Minibinder design against a bacterial polyketide cyclase / dehydrase and lipid transport protein

Target sequence (possibly a single domain): MPRMPRPGAVRDRHGLTLPRGERVLAWARAADGSVVAGSRDALHAAEPDGGTLRIAWEQVEAADWDQDTGVLRVSEVGAWGSARPEHAWTFEDTGRLLELVRERVTASVLFQRHVPVAGRRGLRVIARRAPSGAAPVQWVYEYDEGLDPDDPTVRASAAAALAQAREQLGEL

Starting binder: QSYNVELEISLVGNTLTFVFRLPGGRVVETIYDVDVDDDDDDDDDEALRREVRRLLRDRLRYIYGRFLR

Predicted starting complex, target first:
């Protein structure tokens, strides 16, 4: 019987399994034979034994390149209550992969501003690229401790900050 | 240690909002402008529900990693 792929996933010529609508933008082969690739939405890897990895760019906590050893280290934010996953690959030639990783990790935050409301306390307004799907931008309000968005003054300041941030993002 | 995160989800017009209330009282709101596309196609509604579940899963990962570690 022929093998049936899972719905919404496609295997490319490097052995990567990509969700529908994702394409490899850059890739490199690691010393252990793994292929590491980046799409618009995620970092992907395929191990020689068939193991696969996908980390949405938003879930990358840090990416570090050590040019003396040729090691790329990527850490994930991870799941609730779990150790933070770390991954490392050694490359002799990263092609365009390293540039893409730096670009995507730094570009996931499109805009960030802290707006004071009560003394030094306020809220952080963040615009981020969504990982994929129907919503291209996600807006995040992170309120400092002690501020309640149900408070009318806090709500008004948040609304003003959002309006200003959306205007600035449209001008970029 | 308590991991009681309270969550409210709303969709008003094309605005999807997640409100997370964290232990210690900190609040995080995440807001998406989604394309609801109000035709009569039931497949569009199910696709939206899948997308909301996916977005929620991604946000729960973010909240726990950023604030609860």

All structures and binding outcomes here were predicted by computer, and none came from an experiment.

Design 1 made the swaps R26K, T30F and G65E in the starting binder, the first parent. R26 had grazed target Y143, D144 and E145, T30 lay near target Q138, W139 and V140, and G65 brushed target V77 and R84. The result was a poorer predicted binder. F30 packed against target V140 and K26 made only faint contact, but the binder shifted, losing hydrogen bonds from its R59 to target Q138 and its Y62 to target E142. E65 sat near target E61, and repulsion between these acids may have contributed.

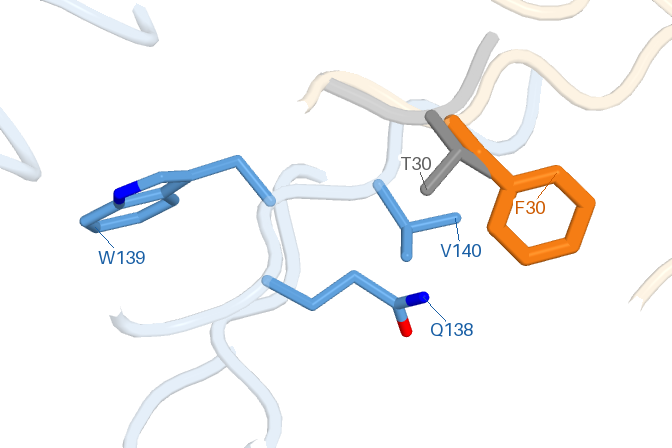
T30F beside target Q138, W139 and V140, with the old side chain gray, the new one orange and target residues blue. Only one of the repeated predictions is pictured each time, with dashes for its possible hydrogen bonds; a bond that most other predictions lack is treated as absent in the text.

Design 2 combined R26G, E51H and F67L. Besides R26's light contacts, helix residue E51 had skimmed target S132, G133 and A134, and F67 rested on target E142. By the model, this design was far less likely to bind, and it had no reliable placement on the target. Glycine may have loosened the binder's strand, or leucine covered E142 less well.

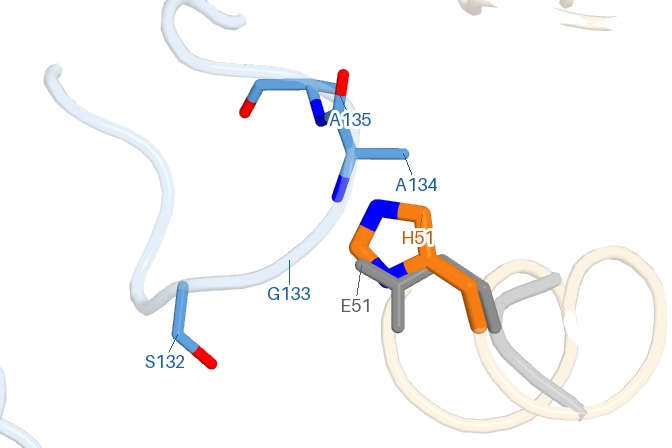
E51H, overlaid on the parent's pose, near target S132, G133, A134 and A135.

Design 3 carried D35S, R66Y and L68V. D35 had hardly touched target A134, R66 formed a salt bridge with target E142 while lying close to target R124, and L68 packed against target W80. The combination was predicted to be strongly deleterious, and its binding position was uncertain. Tyrosine cannot form that salt bridge, and valine is shorter than leucine and less suited to a helix, so either could have been responsible.

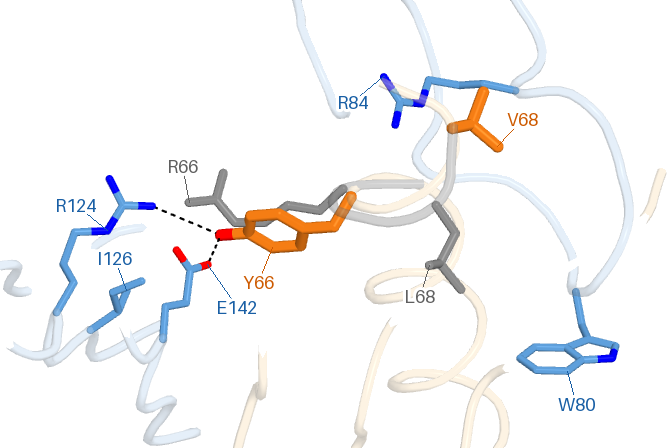
R66Y and L68V with target W80, R84, R124, I126 and E142.

Design 4 introduced E51Y, R66N and L68N, again replacing the residues by target S132–A134, E142 and W80, respectively. It was expected to be a much weaker binder, and the model could not place it with confidence. The asparagines removed a positive charge beside an acid and a nonpolar group beside an aromatic ring, both plausible costs.

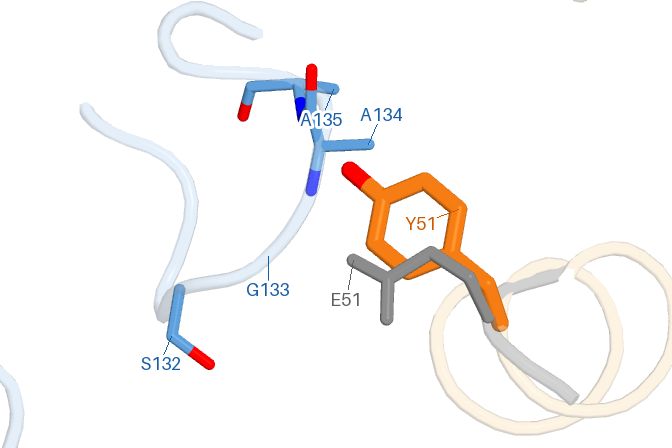
E51Y, overlaid on the parent's pose, near target S132, G133, A134 and A135.

Design 5 made one swap, R69D, at the binder's C-terminus, where arginine had lain against target R84 despite their shared charge. It was inferior by the score, with no dependable pose. Charge alone would have suggested a gain, so the long arginine may have provided packing that a short aspartate could not.

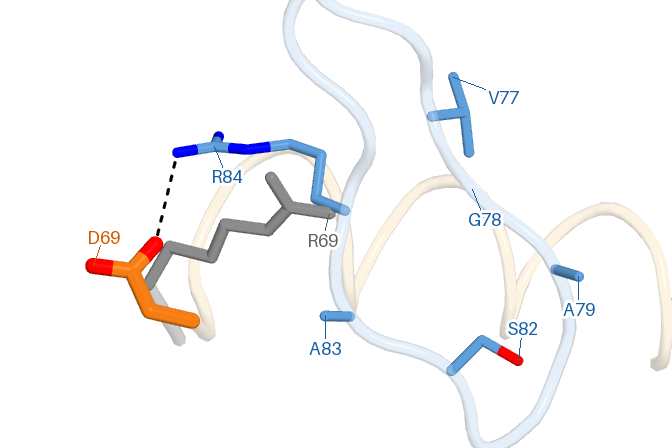
R69D beside target V77, G78, A79, S82, A83 and R84.

Design 6 brought together F20L, I31F and E51Q. F20 had no lasting target contact and E51 only glancing ones, whereas I31, on the binder's third strand, formed a backbone hydrogen bond with target W139 and packed against target Y141. This was a better predicted binder, and it became the parent. F31 kept those contacts and added packing against target W139 and L162. L20 stayed clear of the target, and Q51 just brushed target P136. A larger ring filling this hydrophobic patch was the likeliest explanation, although no swap was tested alone.

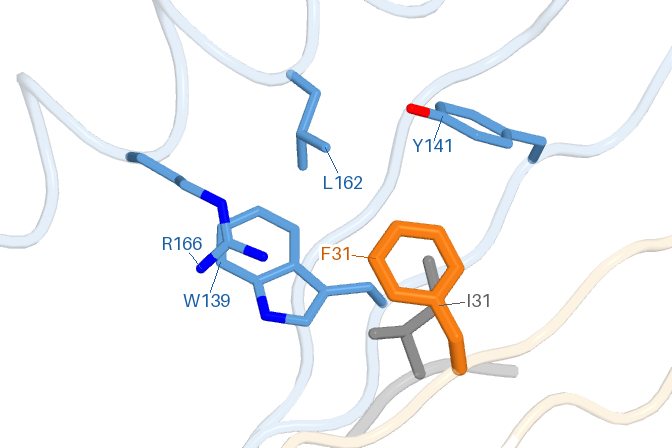
I31F among target W139, Y141, L162 and R166.

Design 7 applied F31H, Y32L and Q51E. F31 had occupied that patch, Y32 packed against target P136 and Q138 and hydrogen-bonded to the latter, and Q51 lay at the margin by P136. The model rated it far less likely to bind and found no convincing pose. Since E51 had been tolerated in the starting binder, suspicion fell on the other swaps: histidine is more polar than phenylalanine, and leucine lacks tyrosine's ring and hydroxyl.

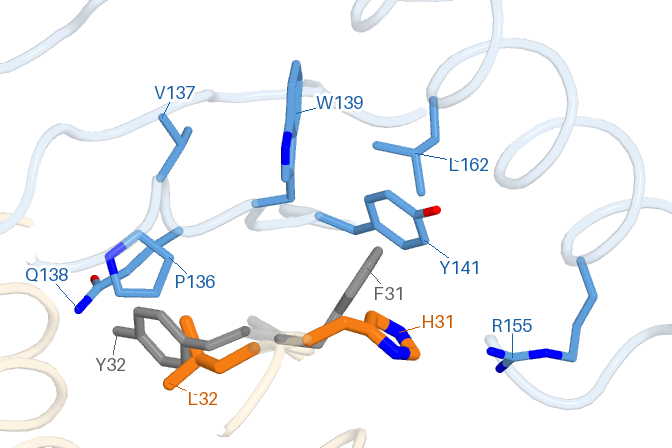
F31H and Y32L with target P136, V137, Q138, W139, Y141, R155 and L162.

Design 8 changed only R59S, in the binder's helix. The arginine had packed against target Q138 and hydrogen-bonded to it. The swap was predicted to be beneficial and was carried forward in the new parent. Serine scarcely reached Q138, but binder T30, L55 and Y62 gained packing against target V140, P136 and R128, respectively, while binder V28 and T30 lost it against target E142 and Q138. Removing a bulky positive side chain near R128 may have let the helix settle closer, outweighing the lost hydrogen bond.

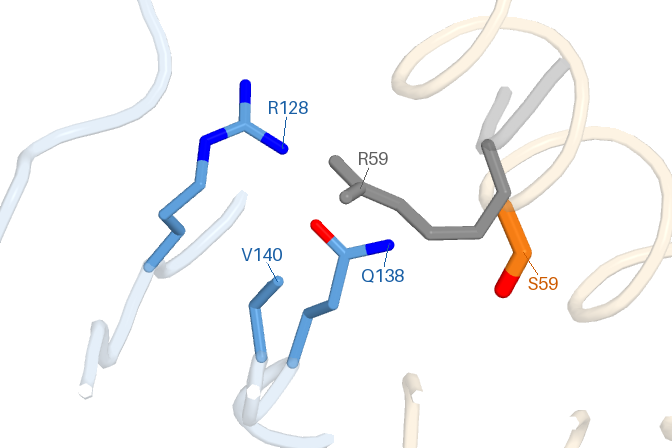
R59S near target R128, Q138 and V140.

Design 9 contained V27I, E29M and L68W. V27 and E29 had paired their backbones with target Y143 and Y141, joining the binder's strand to the target's. V27 also packed against target Y143 and P149, E29 packed against Y141 and hydrogen-bonded to Y143, and L68 leaned on target W80. A much weaker binder was expected, and no trustworthy pose emerged. Methionine gave up glutamate's hydrogen-bonding group, and the larger residues at 27 and 68 may have crowded their sites.

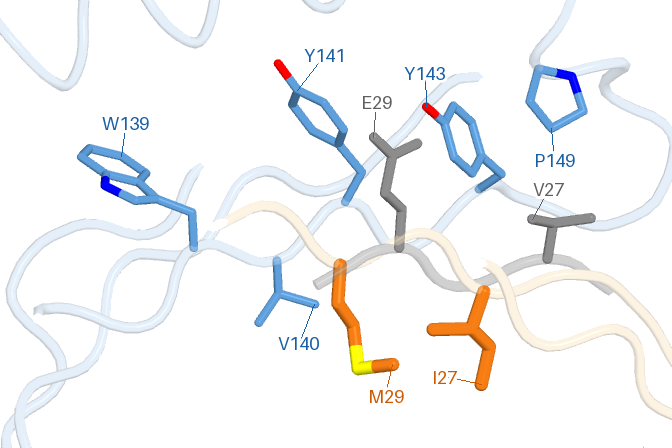
E29M and V27I, overlaid on the parent's pose, with target W139, V140, Y141, Y143 and P149.

Design 10 made the swaps F31E, Y64L and L68F. F31 had packed against target W139, Y141 and L162, and both Y64 and L68 against target W80. Y64 also touched target A79 and hydrogen-bonded to the backbone of target A79 and S82. The design was far inferior by the score. E31 kept the strand pairing and both touched and hydrogen-bonded to Y141, but lost the packing against W139 and L162. L64 only grazed W80, and F68 made no stable contact. Binder R21 gained salt bridges to target D148 and D150, while binder Y62 and R69 lost their bonds to target E142 and E61. Weakening both hydrophobic patches probably outweighed the new charge pairs.

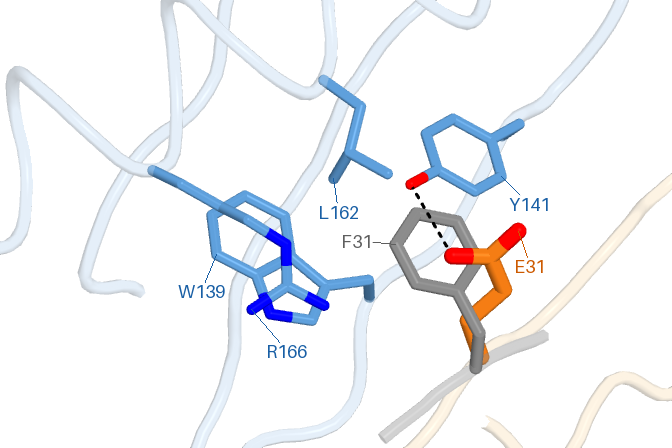
F31E among target W139, Y141, L162 and R166.

Design 11 had the single swap Y62E. The tyrosine had packed against target R128 and V140 and hydrogen-bonded to target E142. The outcome was a poorer predicted binder. E62 touched R128 and formed a salt bridge with it, but lost the V140 and E142 contacts. Binder E29 gained a salt bridge to target R155, and binder R69 lost its own to target E61. Apparently, matching the nearby charge was worth less than tyrosine's ring and hydroxyl.

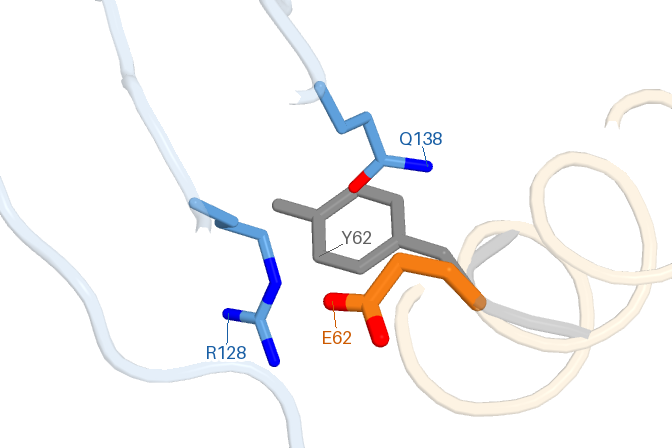
Y62E near target R128 and Q138, with the parent overlaid on the new pose.

Design 12 combined Y3T, V27I and Y32T. Y3 had rested on target G81, V27 on target Y143 and P149, and Y32 along target P136, V137 and Q138, with a hydrogen bond to Q138. These swaps were predicted to be highly deleterious, and the complex could not be modelled reliably. Threonine was probably too short to replace the tyrosines, though V27I, shared with design 9, could also have been the cause.

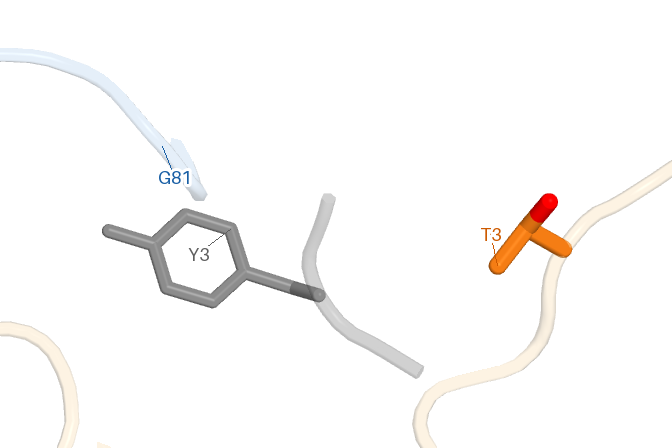
Y3T, overlaid on the parent's pose, beside target G81.

Design 13 carried F31Y, S59H and R66Y. F31 had filled the patch at target W139, Y141 and L162, S59 lightly touched target Q138, and R66 paired with target E142. It was far less likely to bind, by the model, and its placement was unresolved. As in designs 3 and 4, the R66 salt bridge was no longer possible. A hydroxyl in the hydrophobic patch or renewed bulk at 59 may also have mattered.

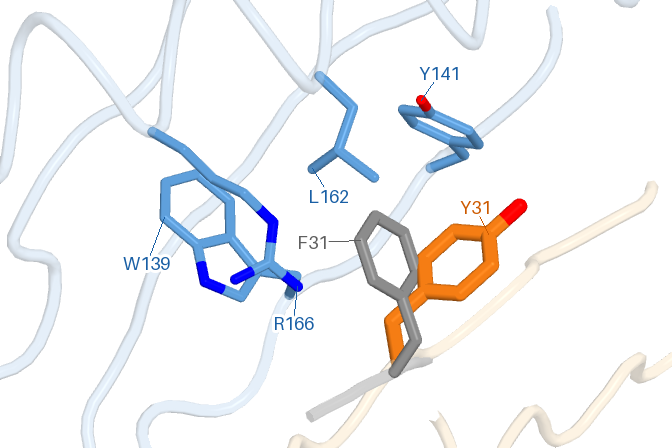
F31Y among target W139, Y141, L162 and R166.

Design 14 made the swap G65R at a helix position that had only just touched target E61. It was predicted to be about neutral, and the parent was retained. R65 packed against E61, formed a salt bridge with it and hydrogen-bonded to the backbone of target V60 and E61. The contacts did not explain the lack of gain, though such polar bonds may barely repay the water they displace.

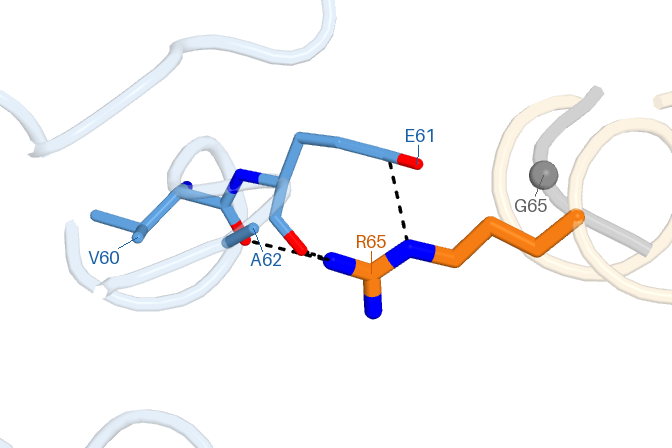
G65R beside target V60, E61 and A62.

Design 15 introduced R26Q, Y62R and R69Y. R26 had packed against target E145, Y62 contacted target R128, V140 and E142, and R69 lay against target R84 while forming a salt bridge with target E61. It was expected to be a far weaker binder and lacked a credible pose. The swaps removed positive charges near acidic target residues and added one beside R128, any of which might have hurt.

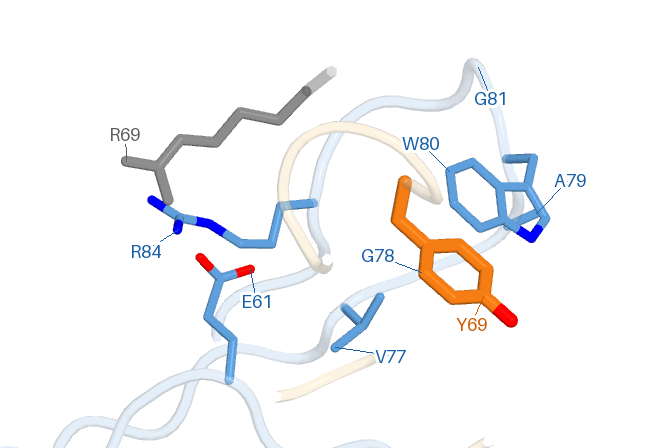
R69Y, overlaid on the parent's pose, with target E61, V77, G78, A79, W80, G81 and R84.

The best overall was design 8, carrying F20L, I31F, E51Q and R59S. It was a far better predicted binder than the start, with a confidently modelled interface.

Final binder: QSYNVELEISLVGNTLTFVLRLPGGRVVETFYDVDVDDDDDDDDDEALRRQVRRLLRDSLRYIYGRFLR

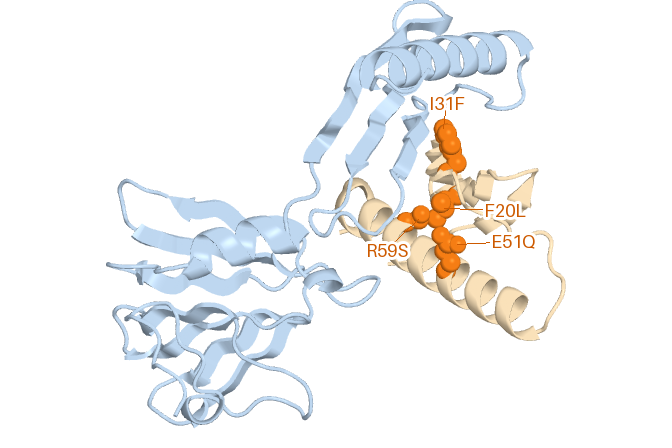
The final complex, with the target pale blue, the binder pale orange and side chains that differ from the start as orange spheres.

The predictions favored a binder strand whose residues 27, 29 and 31 paired with the backbone of target Y143, Y141 and W139. Along it, the best design used a compact valine at 27, glutamate at 29 to hydrogen-bond with target Y143, a nonpolar ring at 31 against target W139, Y141 and L162, and tyrosine at 32 along target P136–Q138. In the helix, single swaps favored small serine over arginine at 59 and tyrosine over glutamate at 62. Binder Y64 and L68 covered target W80, while binder D33, R66 and R69 paired with target R166, E142 and E61, respectively.

The predictions argued against aspartate at 69 and against trading aromatic packing for a salt bridge, and an extra salt bridge from 65 brought no clear gain. They also discouraged polar residues at 31, shrinking the interface tyrosines, and replacing V27, R66 or L68, but those warnings were less certain because the swaps always came in groups.